Side-chain changes in a minibinder against a Deinococcus polyketide cyclase

The target was a polyketide cyclase from Deinococcus, or possibly one domain of it. The site lay mostly on β-strands, where aromatic side chains sat among charged ones, next to a proline-containing loop. Everything said here about binding comes from computed structures and computed outcomes, with nothing measured.

Target sequence: MKSDWKEQEKIRVPGDVPIGGAFPTMGELDGTRMTRIFTGWGPLPAVVATRDQTGGWNAAGQTRTVHLSDGSQAQEQLTGYAAPHSFTYTVTPNTGVLSLLISNAEGKWWFFPLPGGGTEIWWRYELRPRTPWRWPVLLLVAVLWEQYMERALTLLVTEIER

Starting binder sequence: MSRKEKKLRAALLSIASIKDDEERDAALEELKEEIVDKMTFEEVSDVAKEVIEEVDSDDFRDAASVFLSKILEEEERR

Here is the predicted structure of the unmutated complex.
């Protein structure tokens, strides 16, 4: 039985942004930009800073520490990077309520070209619970996580269009 | 779904079952060469995205995203 929760969201960046322009560079996913994209949802915390980034955020194996608005931290590791098509990363909560519920999360982004020159972004998260009997609580968190993802994608499109 | 779209779907499903990355990429390149003059990017993209979701394979999805980019580039050159 698969114990992970998985969700995928999609958004169109239509019109005038090709996949090379939509794909994040180091400057677009640095701590400043992340705080504008990942603003939280209900009890799910916002990103307030990133620190200790190893490299330009452009190769598998690079890591950084994400600081969250509830005072918690998570370790982020880039596990795949294939610009301008896709990248994969893991997020491991170090502190806070999420660290008690999940052992890690895996995110992956794909950037597909659209007819007429835009981009469609597909974003998938998988949440791995620490124990099986936490599933009812994790399912409630999963609903909030879906909303968090939808908001983040909307803000990302705004950042790409800026 | 047209006959061309059904053939493309069958070909993509077959290619998605290839385990070796290099063999899979080569098969996608051959497919691109075969269809680029016969189908529009929109037709190919619609079919490919359906197969990507059906197969649920990250390796195939990664390869297919490159494949779609190449199809678009060829269409824009022509």
């Amino acid at each position: 039985m698969k114990s992970d929760w998985k969700e995928q969201e999609k958004i169109r960046v239509p019109g005038d942004v090709p996949i090379g322009g939509a794909f994040p560079t180091m400057g677009e996913l640095d701590g400043t930009r992340m705080t504008r994209i990942f603003t939280g949802w209900g009890p799910l915390p916002a990103v307030v800073a990133t620190r200790d980034q190893t490299g330009g955020w452009n190769a598998a194996g690079q890591t950084r520490t994400v600081h969250l608005s509830d005072g918690s931290q998570a370790q982020e590791q880039l596990t795949g990077y294939a610009a301008p098509h896709s990248f994969t990363y893991t997020v491991t909560p170090n502190t806070g309520v999420l660290s008690l519920l999940i052992s890690n999360a895996e995110g992956k982004w794909w950037f597909f070209p659209l007819p007429g020159g835009g981009t469609e972004i597909w974003w998938r998260y998988e949440l791995r619970p620490r124990t099986p009997w936490r599933w009812p609580v994790l399912l409630l968190v999963a609903v909030l996580w879906e909303q968090y993802m939808e908001r983040a994608l909307t803000l990302l499109v705004t950042e790409i269009e800026r | 779904m047209s006959r061309k779209e059904k053939k493309l779907r069958a070909a993509l499903l077959s290619i998605a079952s290839i385990k070796d990355d290099e063999e899979r990429d080569a098969a996608l390149e051959e497919l691109k060469e075969e269809i680029v003059d016969k189908m529009t990017f929109e037709e190919v993209s619609d079919v490919a995205k359906e197969v990507i979701e059906e197969v649920d394979s990250d390796d195939f999805r990664d390869a297919a995203s490159v494949f779609l980019s190449k199809i678009l580039e060829e269409e824009e050159r022509r």

The 78-residue binder met the site with its third helix (including positions 41 to 53), its fourth helix (including 58 to 74) and the loop between them. Below, residues numbered from 41 to 74 belong to the binder and all others to the target. Each candidate was made from the best design so far and compared with it.

The first candidate carried Arg61→Tyr. The arginine had hydrogen-bonded to the target's Gln8 and lain against Trp110, Phe112 and Trp122, close to the like-charged Arg124. The change was predicted to be very harmful and was dropped. Tyrosine kept only the tryptophan contacts, and the binder's Asp58 lost touch with Trp110. A rigid ring may have fitted poorly among these aromatics.

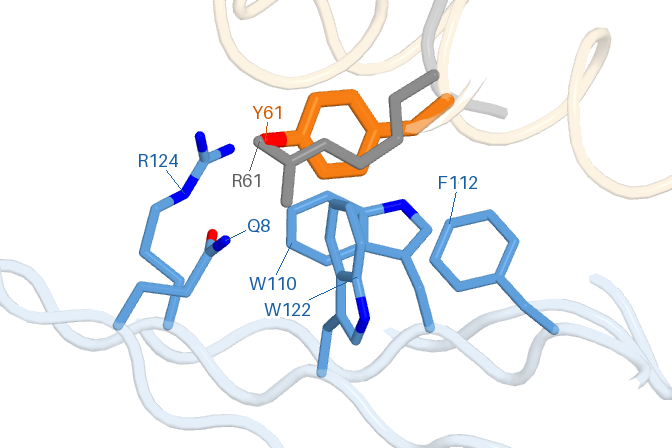
Arg61→Tyr near Trp110, Phe112 and Trp122, with the old side chain gray, the new one orange and target residues blue. The close-ups each come from a single predicted structure, whose polar contacts are dashed; the discussion ignores those that don't recur across predictions.

Ser45→Tyr replaced a serine that only grazed the target's Pro113. This was predicted to be helpful, and the candidate became the best design so far. The ring reached Leu114 and Pro115, probably covering nonpolar surface that serine could not. That apparently outweighed the loss of the Lys49–Phe112 contact and the Asp56–Lys6 salt bridge.

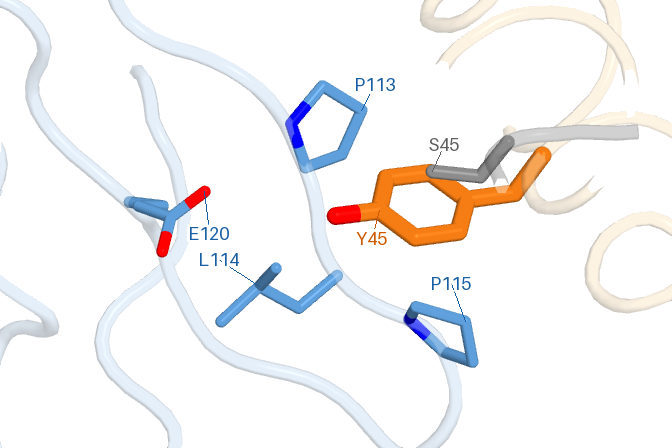
Ser45→Tyr beside Pro113, Leu114 and Pro115.

Glu42→Asp shortened a side chain resting on the target's Pro115. Predicted to be harmless but no improvement, it was not kept. Aspartate still met the proline, suggesting that the extra length was unnecessary.

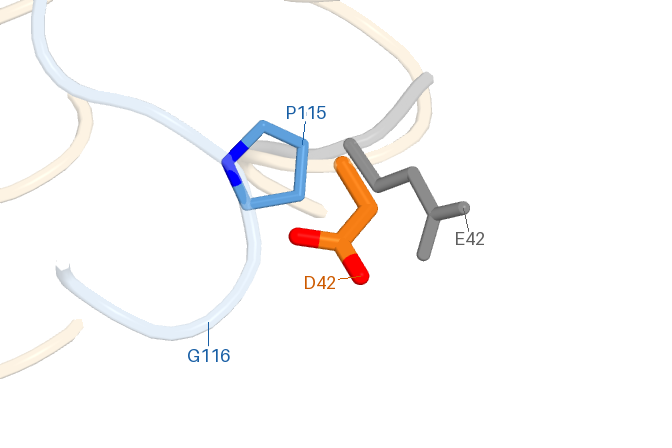
Glu42→Asp beside Pro115 and Gly116.

Tyr45→His was paired with Lys49→Asn. The tyrosine had covered Leu114 and Pro115, while the lysine had formed a salt bridge with Glu120 and leaned on Trp122. The pair was predicted to be harmful and was discarded. Histidine retained only Pro115, and asparagine lost the bridge and scarcely reached Trp122. Either loss could have been responsible.

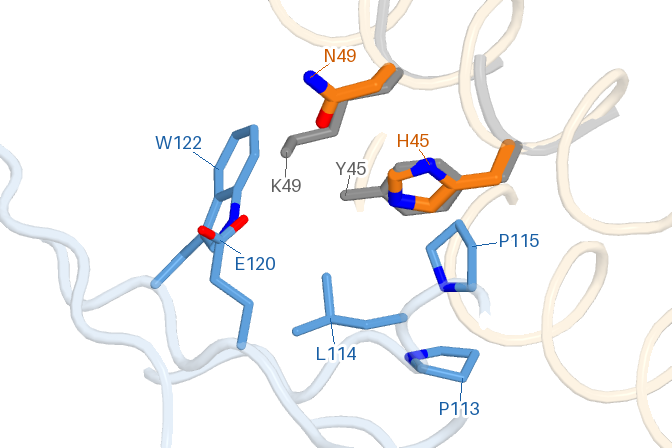
Tyr45→His and Lys49→Asn near Leu114, Pro115, Glu120 and Trp122.

Ser65→Phe and Leu72→Lys altered residues that touched the target's Phe112 and Pro113, respectively. Together they were predicted to be very harmful, and neither was kept. Phenylalanine contacted Trp110, Phe112 and Trp122, and lysine hydrogen-bonded to the backbone of Leu114 and Pro115. These gains did not explain the result, although Arg61 lost its contact with Phe112, perhaps through crowding.

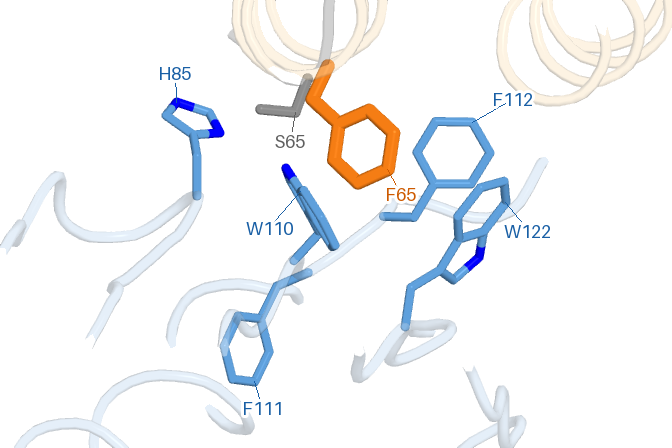
Ser65→Phe among Trp110, Phe112 and Trp122.

Glu42→Lys and Ser65→Arg put positive charges where the binder had touched Pro115 and Phe112. This candidate was rejected, as it was predicted to be very harmful. It had no reliable placement on the target, so no new contacts could be assigned.

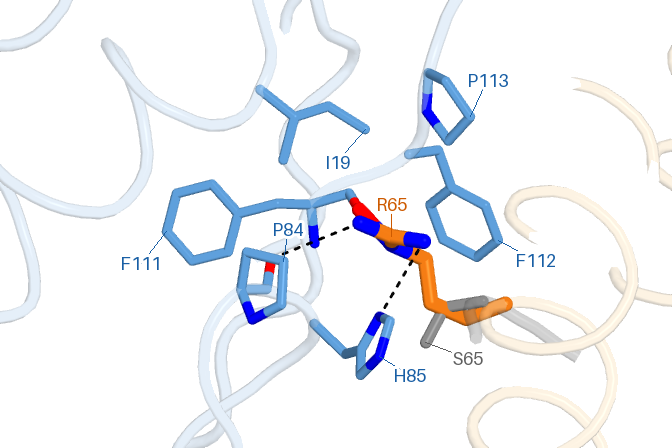
Ser65→Arg near His85, Phe111 and Phe112.

Phe41→Ala removed a ring that spanned the target's Pro113, Leu114 and Pro115. The change was predicted to be harmful, and phenylalanine stayed. Alanine merely brushed Pro115. Polar contacts gained elsewhere apparently did not make up for the uncovered nonpolar surface.

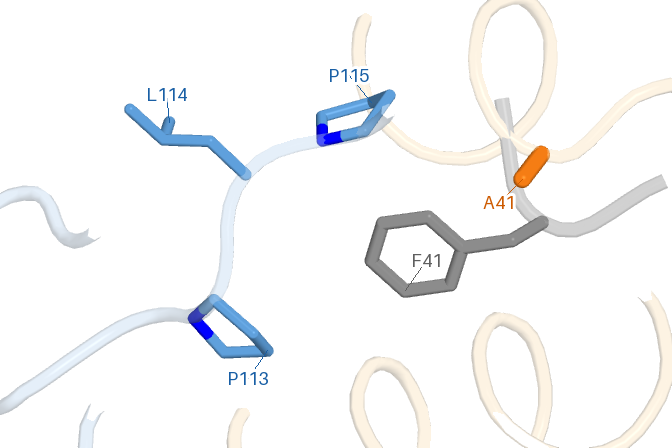
Phe41→Ala beside Pro113, Leu114 and Pro115.

Glu53→Asp came with Leu68→Glu. The glutamate had paired with Lys10 and rested on Trp122, whereas the leucine had lightly touched Phe112 and Pro113. The combination was predicted to be very harmful and was set aside. Its binding position was uncertain. A shorter acid might have missed Lys10, or a charge might have been costly beside nonpolar residues.

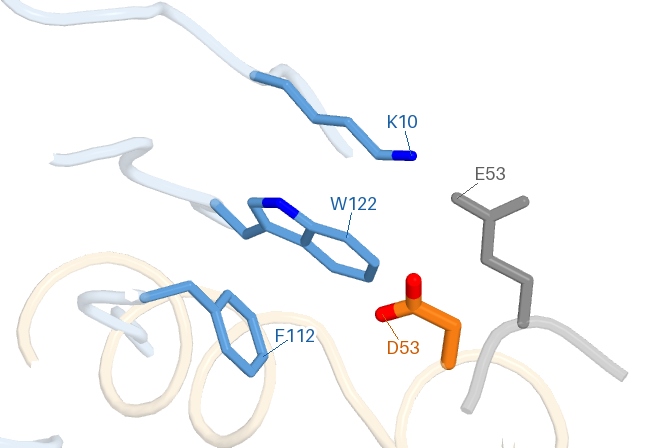
Glu53→Asp overlaid near Lys10, Phe112 and Trp122.

Ile52→Met and Arg61→Asn were tried together. Isoleucine had contacted Phe112 and Trp122, and arginine still had its Gln8 hydrogen bond and three aromatic contacts, near Arg124. The pair was predicted to be helpful, giving a new best design so far. Methionine kept both partners, while asparagine touched only Trp110. The binder's Tyr45 gained a hydrogen bond to Glu120 and Ser65 one to His85, though Lys49 came near the like-charged Arg12. Flexible methionine packing or relief of repulsion from Arg124 could have contributed, but neither change was isolated. Since tyrosine had also removed the charge at 61, charge alone could not account for both results.

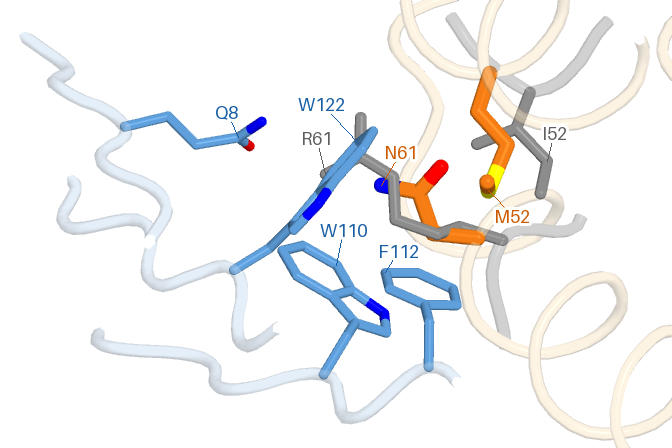
Arg61→Asn and Ile52→Met near Gln8, Trp110, Phe112 and Trp122.

Lys49→Asp and Lys70→Glu reversed two charges. Lys49 had bridged to Glu120 and lain on Trp122 near Arg12, while Lys70 had no stable target contact. The changes were predicted to be very harmful and were abandoned. No dependable bound arrangement emerged. Placing an acid opposite Glu120 was a plausible cause, although position 70 could not be excluded.

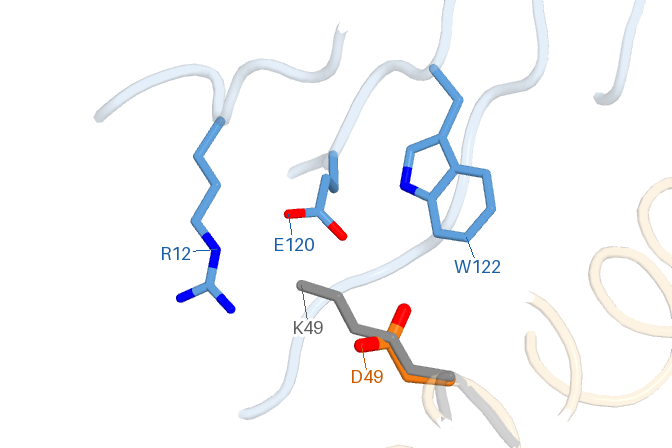
Lys49→Asp overlaid near Arg12, Glu120 and Trp122.

Ser69→Thr accompanied Leu72→Glu. The serine had skimmed Ile19, His85 and Pro113, and the leucine had rested on Pro113. This pairing was predicted to be harmless, without a gain, and was not adopted. Threonine sat more closely against Ile19 and His85, and glutamate still met Pro113, suggesting that leucine was not essential there.

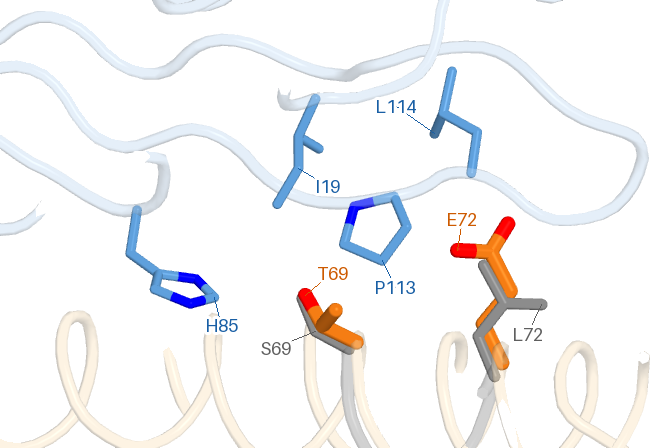
Ser69→Thr and Leu72→Glu near Ile19, His85 and Pro113.

Met52→Glu and Val66→Asn made two nonpolar residues polar, the first having contacted Phe112 and Trp122 and the second His85. They were predicted to be very harmful and were not retained. The binder took up a different position, with glutamate making no lasting contact and asparagine hydrogen-bonding to Trp110. Lost hydrophobic packing at either site may have unseated it.

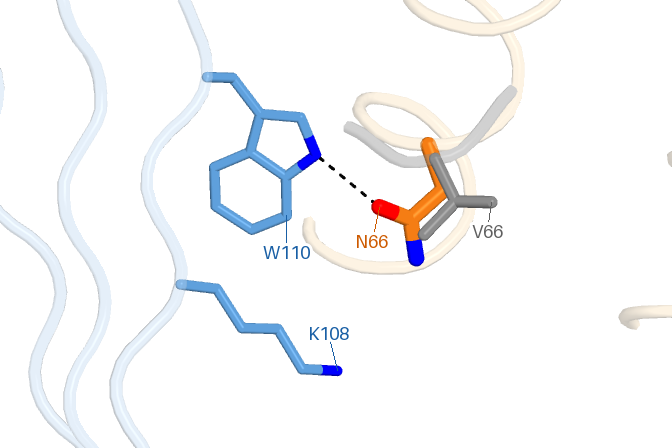
Val66→Asn overlaid near Lys108 and Trp110.

Asp59→Ala, at a residue without a regular target partner, was combined with Ser69→Thr, where serine lightly met Ile19, His85 and Pro113. The effect was predicted to be neutral, so the best design so far stood. Alanine stayed clear of the target, and threonine again contacted Ile19 and His85, to no apparent advantage.

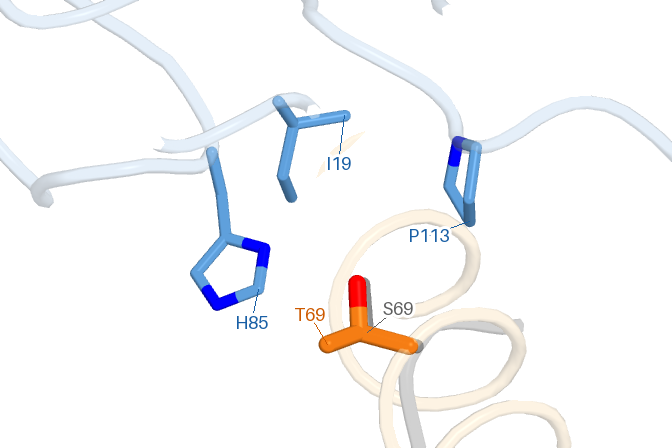
Ser69→Thr near Ile19, His85 and Pro113.

Glu42→Ala trimmed the acid lying on the target's Pro115. It was predicted to be harmless, offered no gain and was left out. Even alanine touched the proline, so the contact probably needed only the base of the side chain.

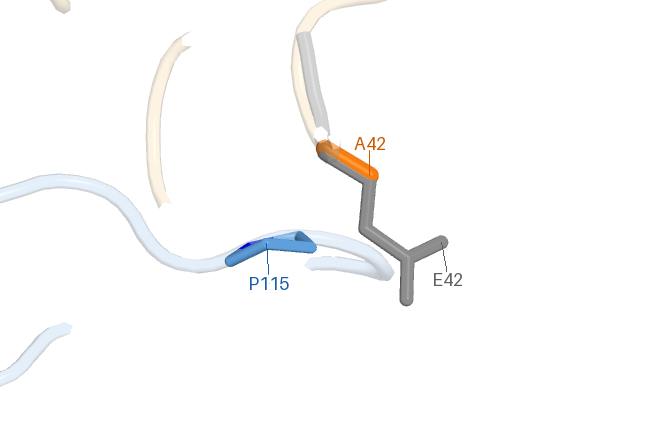
Glu42→Ala beside Pro115.

Phe41→Tyr was tested with Ser65→Arg. Phenylalanine had covered Pro113 through Pro115. Serine had touched His85 and Phe112 and hydrogen-bonded to His85 and the Phe111 backbone. The candidate was predicted to be harmful and was passed over. Tyrosine lost Leu114 but hydrogen-bonded to the Pro113 backbone, and arginine kept the serine's contacts while adding packing against Phe111. The binder's Val66 lost His85, and Leu68 moved from Pro113 to Phe112, suggesting that added bulk disturbed the fourth helix.

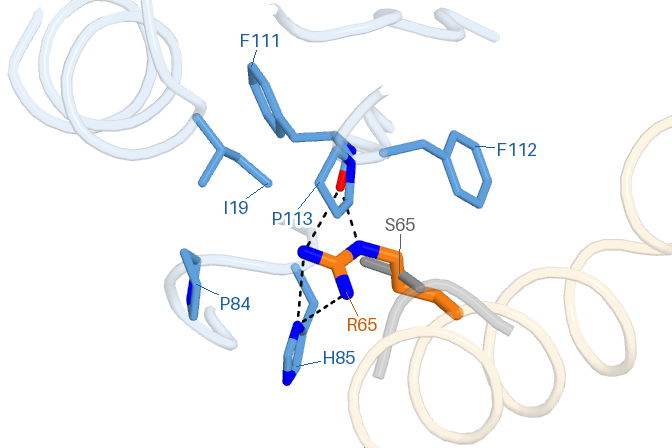
Ser65→Arg near His85, Phe111 and Phe112.

Asp58→Gln and Val66→Ser changed an aspartate that bridged to Arg124 and touched Trp110, and a valine that lay against His85. The two were predicted to be very harmful and were discarded. Glutamine contacted Lys108 and Trp110 without a salt bridge, and serine hardly reached His85. The lost charge pair, the lost packing or both probably mattered.

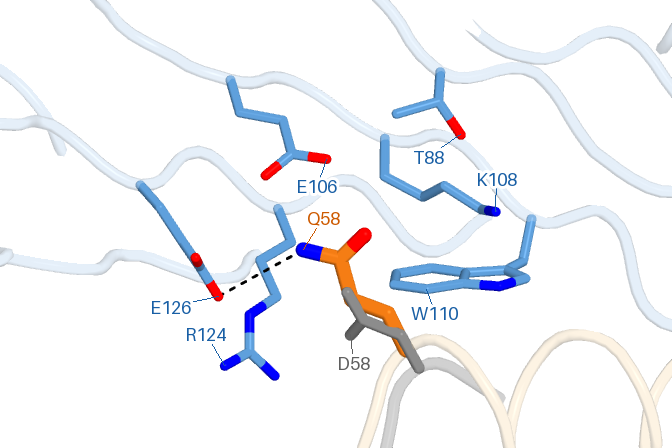
Asp58→Gln near Lys108, Trp110 and Arg124.

Phe41→Leu and Leu68→Ile exchanged nonpolar residues that had contacted Pro113 through Pro115 and Pro113 alone, respectively. Predicted to be harmful, they were not carried forward. Leucine at 41 reached only Pro115. Isoleucine added Phe112, but Ser65 lost its hydrogen bonds to His85 and Phe111. Reduced coverage at 41 would agree with the alanine result, though position 68 may have contributed.

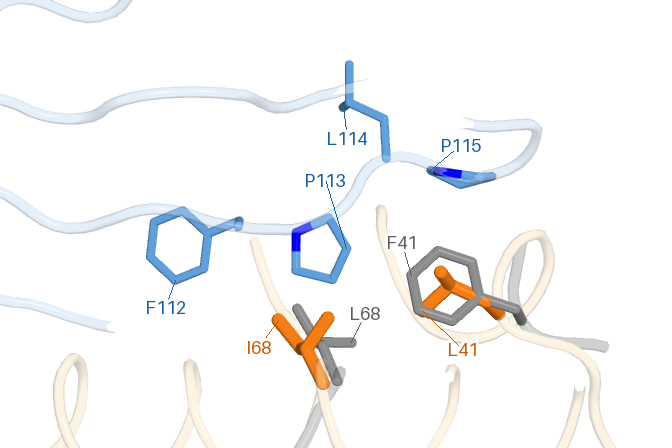
Phe41→Leu and Leu68→Ile along Phe112 to Pro115.

Glu74→Ala altered a residue with no persistent target contact. The change was predicted to be harmless and, bringing no benefit, was not kept. Alanine likewise stayed outside the interface.

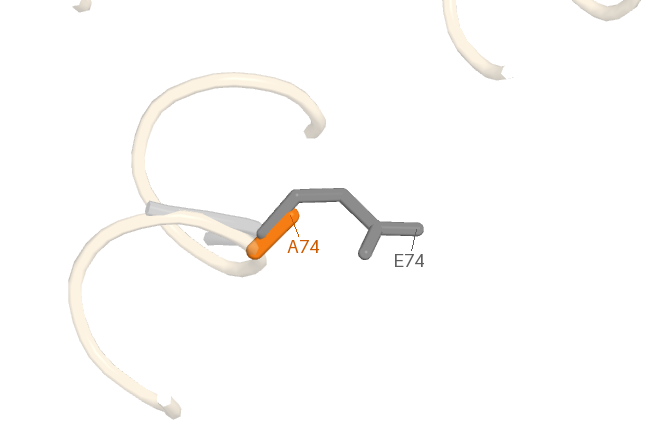
Glu74→Ala, with no target residue close enough to draw.

The best design overall carried Ser45→Tyr, Ile52→Met and Arg61→Asn. It was predicted to be a large improvement on the starting binder, and its interface was modelled with confidence.

Final binder sequence: MSRKEKKLRAALLSIASIKDDEERDAALEELKEEIVDKMTFEEVYDVAKEVMEEVDSDDFNDAASVFLSKILEEEERR

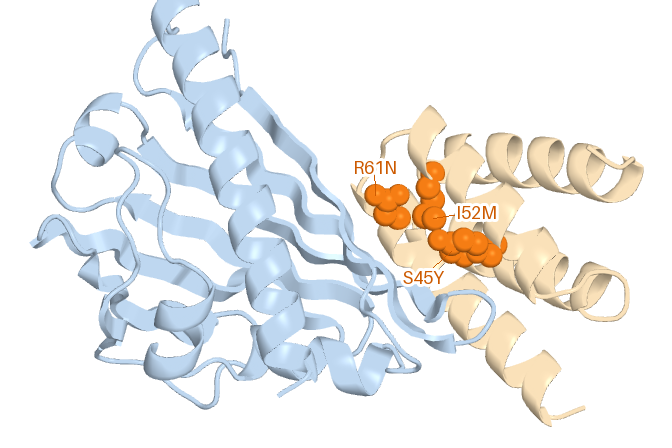
The final complex, with the target pale blue, the binder pale orange and side chains differing from the start as orange spheres.

For this target, the predictions favored aromatic cover over Pro113 to Pro115, supplied by the binder's Phe41 and Tyr45, the latter also hydrogen-bonding to Glu120. The aromatic patch of Trp110, Phe112 and Trp122 was best served by nonpolar methionine at 52 together with compact asparagine at 61. Beside His85, they favored a small hydrogen-bonding serine at 65 and nonpolar valine at 66. Complementary charges surrounded this core, with binder Lys49, Glu53, Asp56, Asp58 and Asp62 facing target Glu120, Lys10, Lys6, Arg124 and Lys108, respectively.

The predictions argued against shrinking residue 41 or placing tyrosine at 61. On the weaker evidence of paired changes, they also disfavored bulk at 65, acids at 52 or 68, polar residues at 66, and shortening or neutralizing the salt-bridge partners at 49, 53 and 58. Positions 42, 59, 69, 72 and 74 each tolerated at least one substitution, but none gave a predicted gain.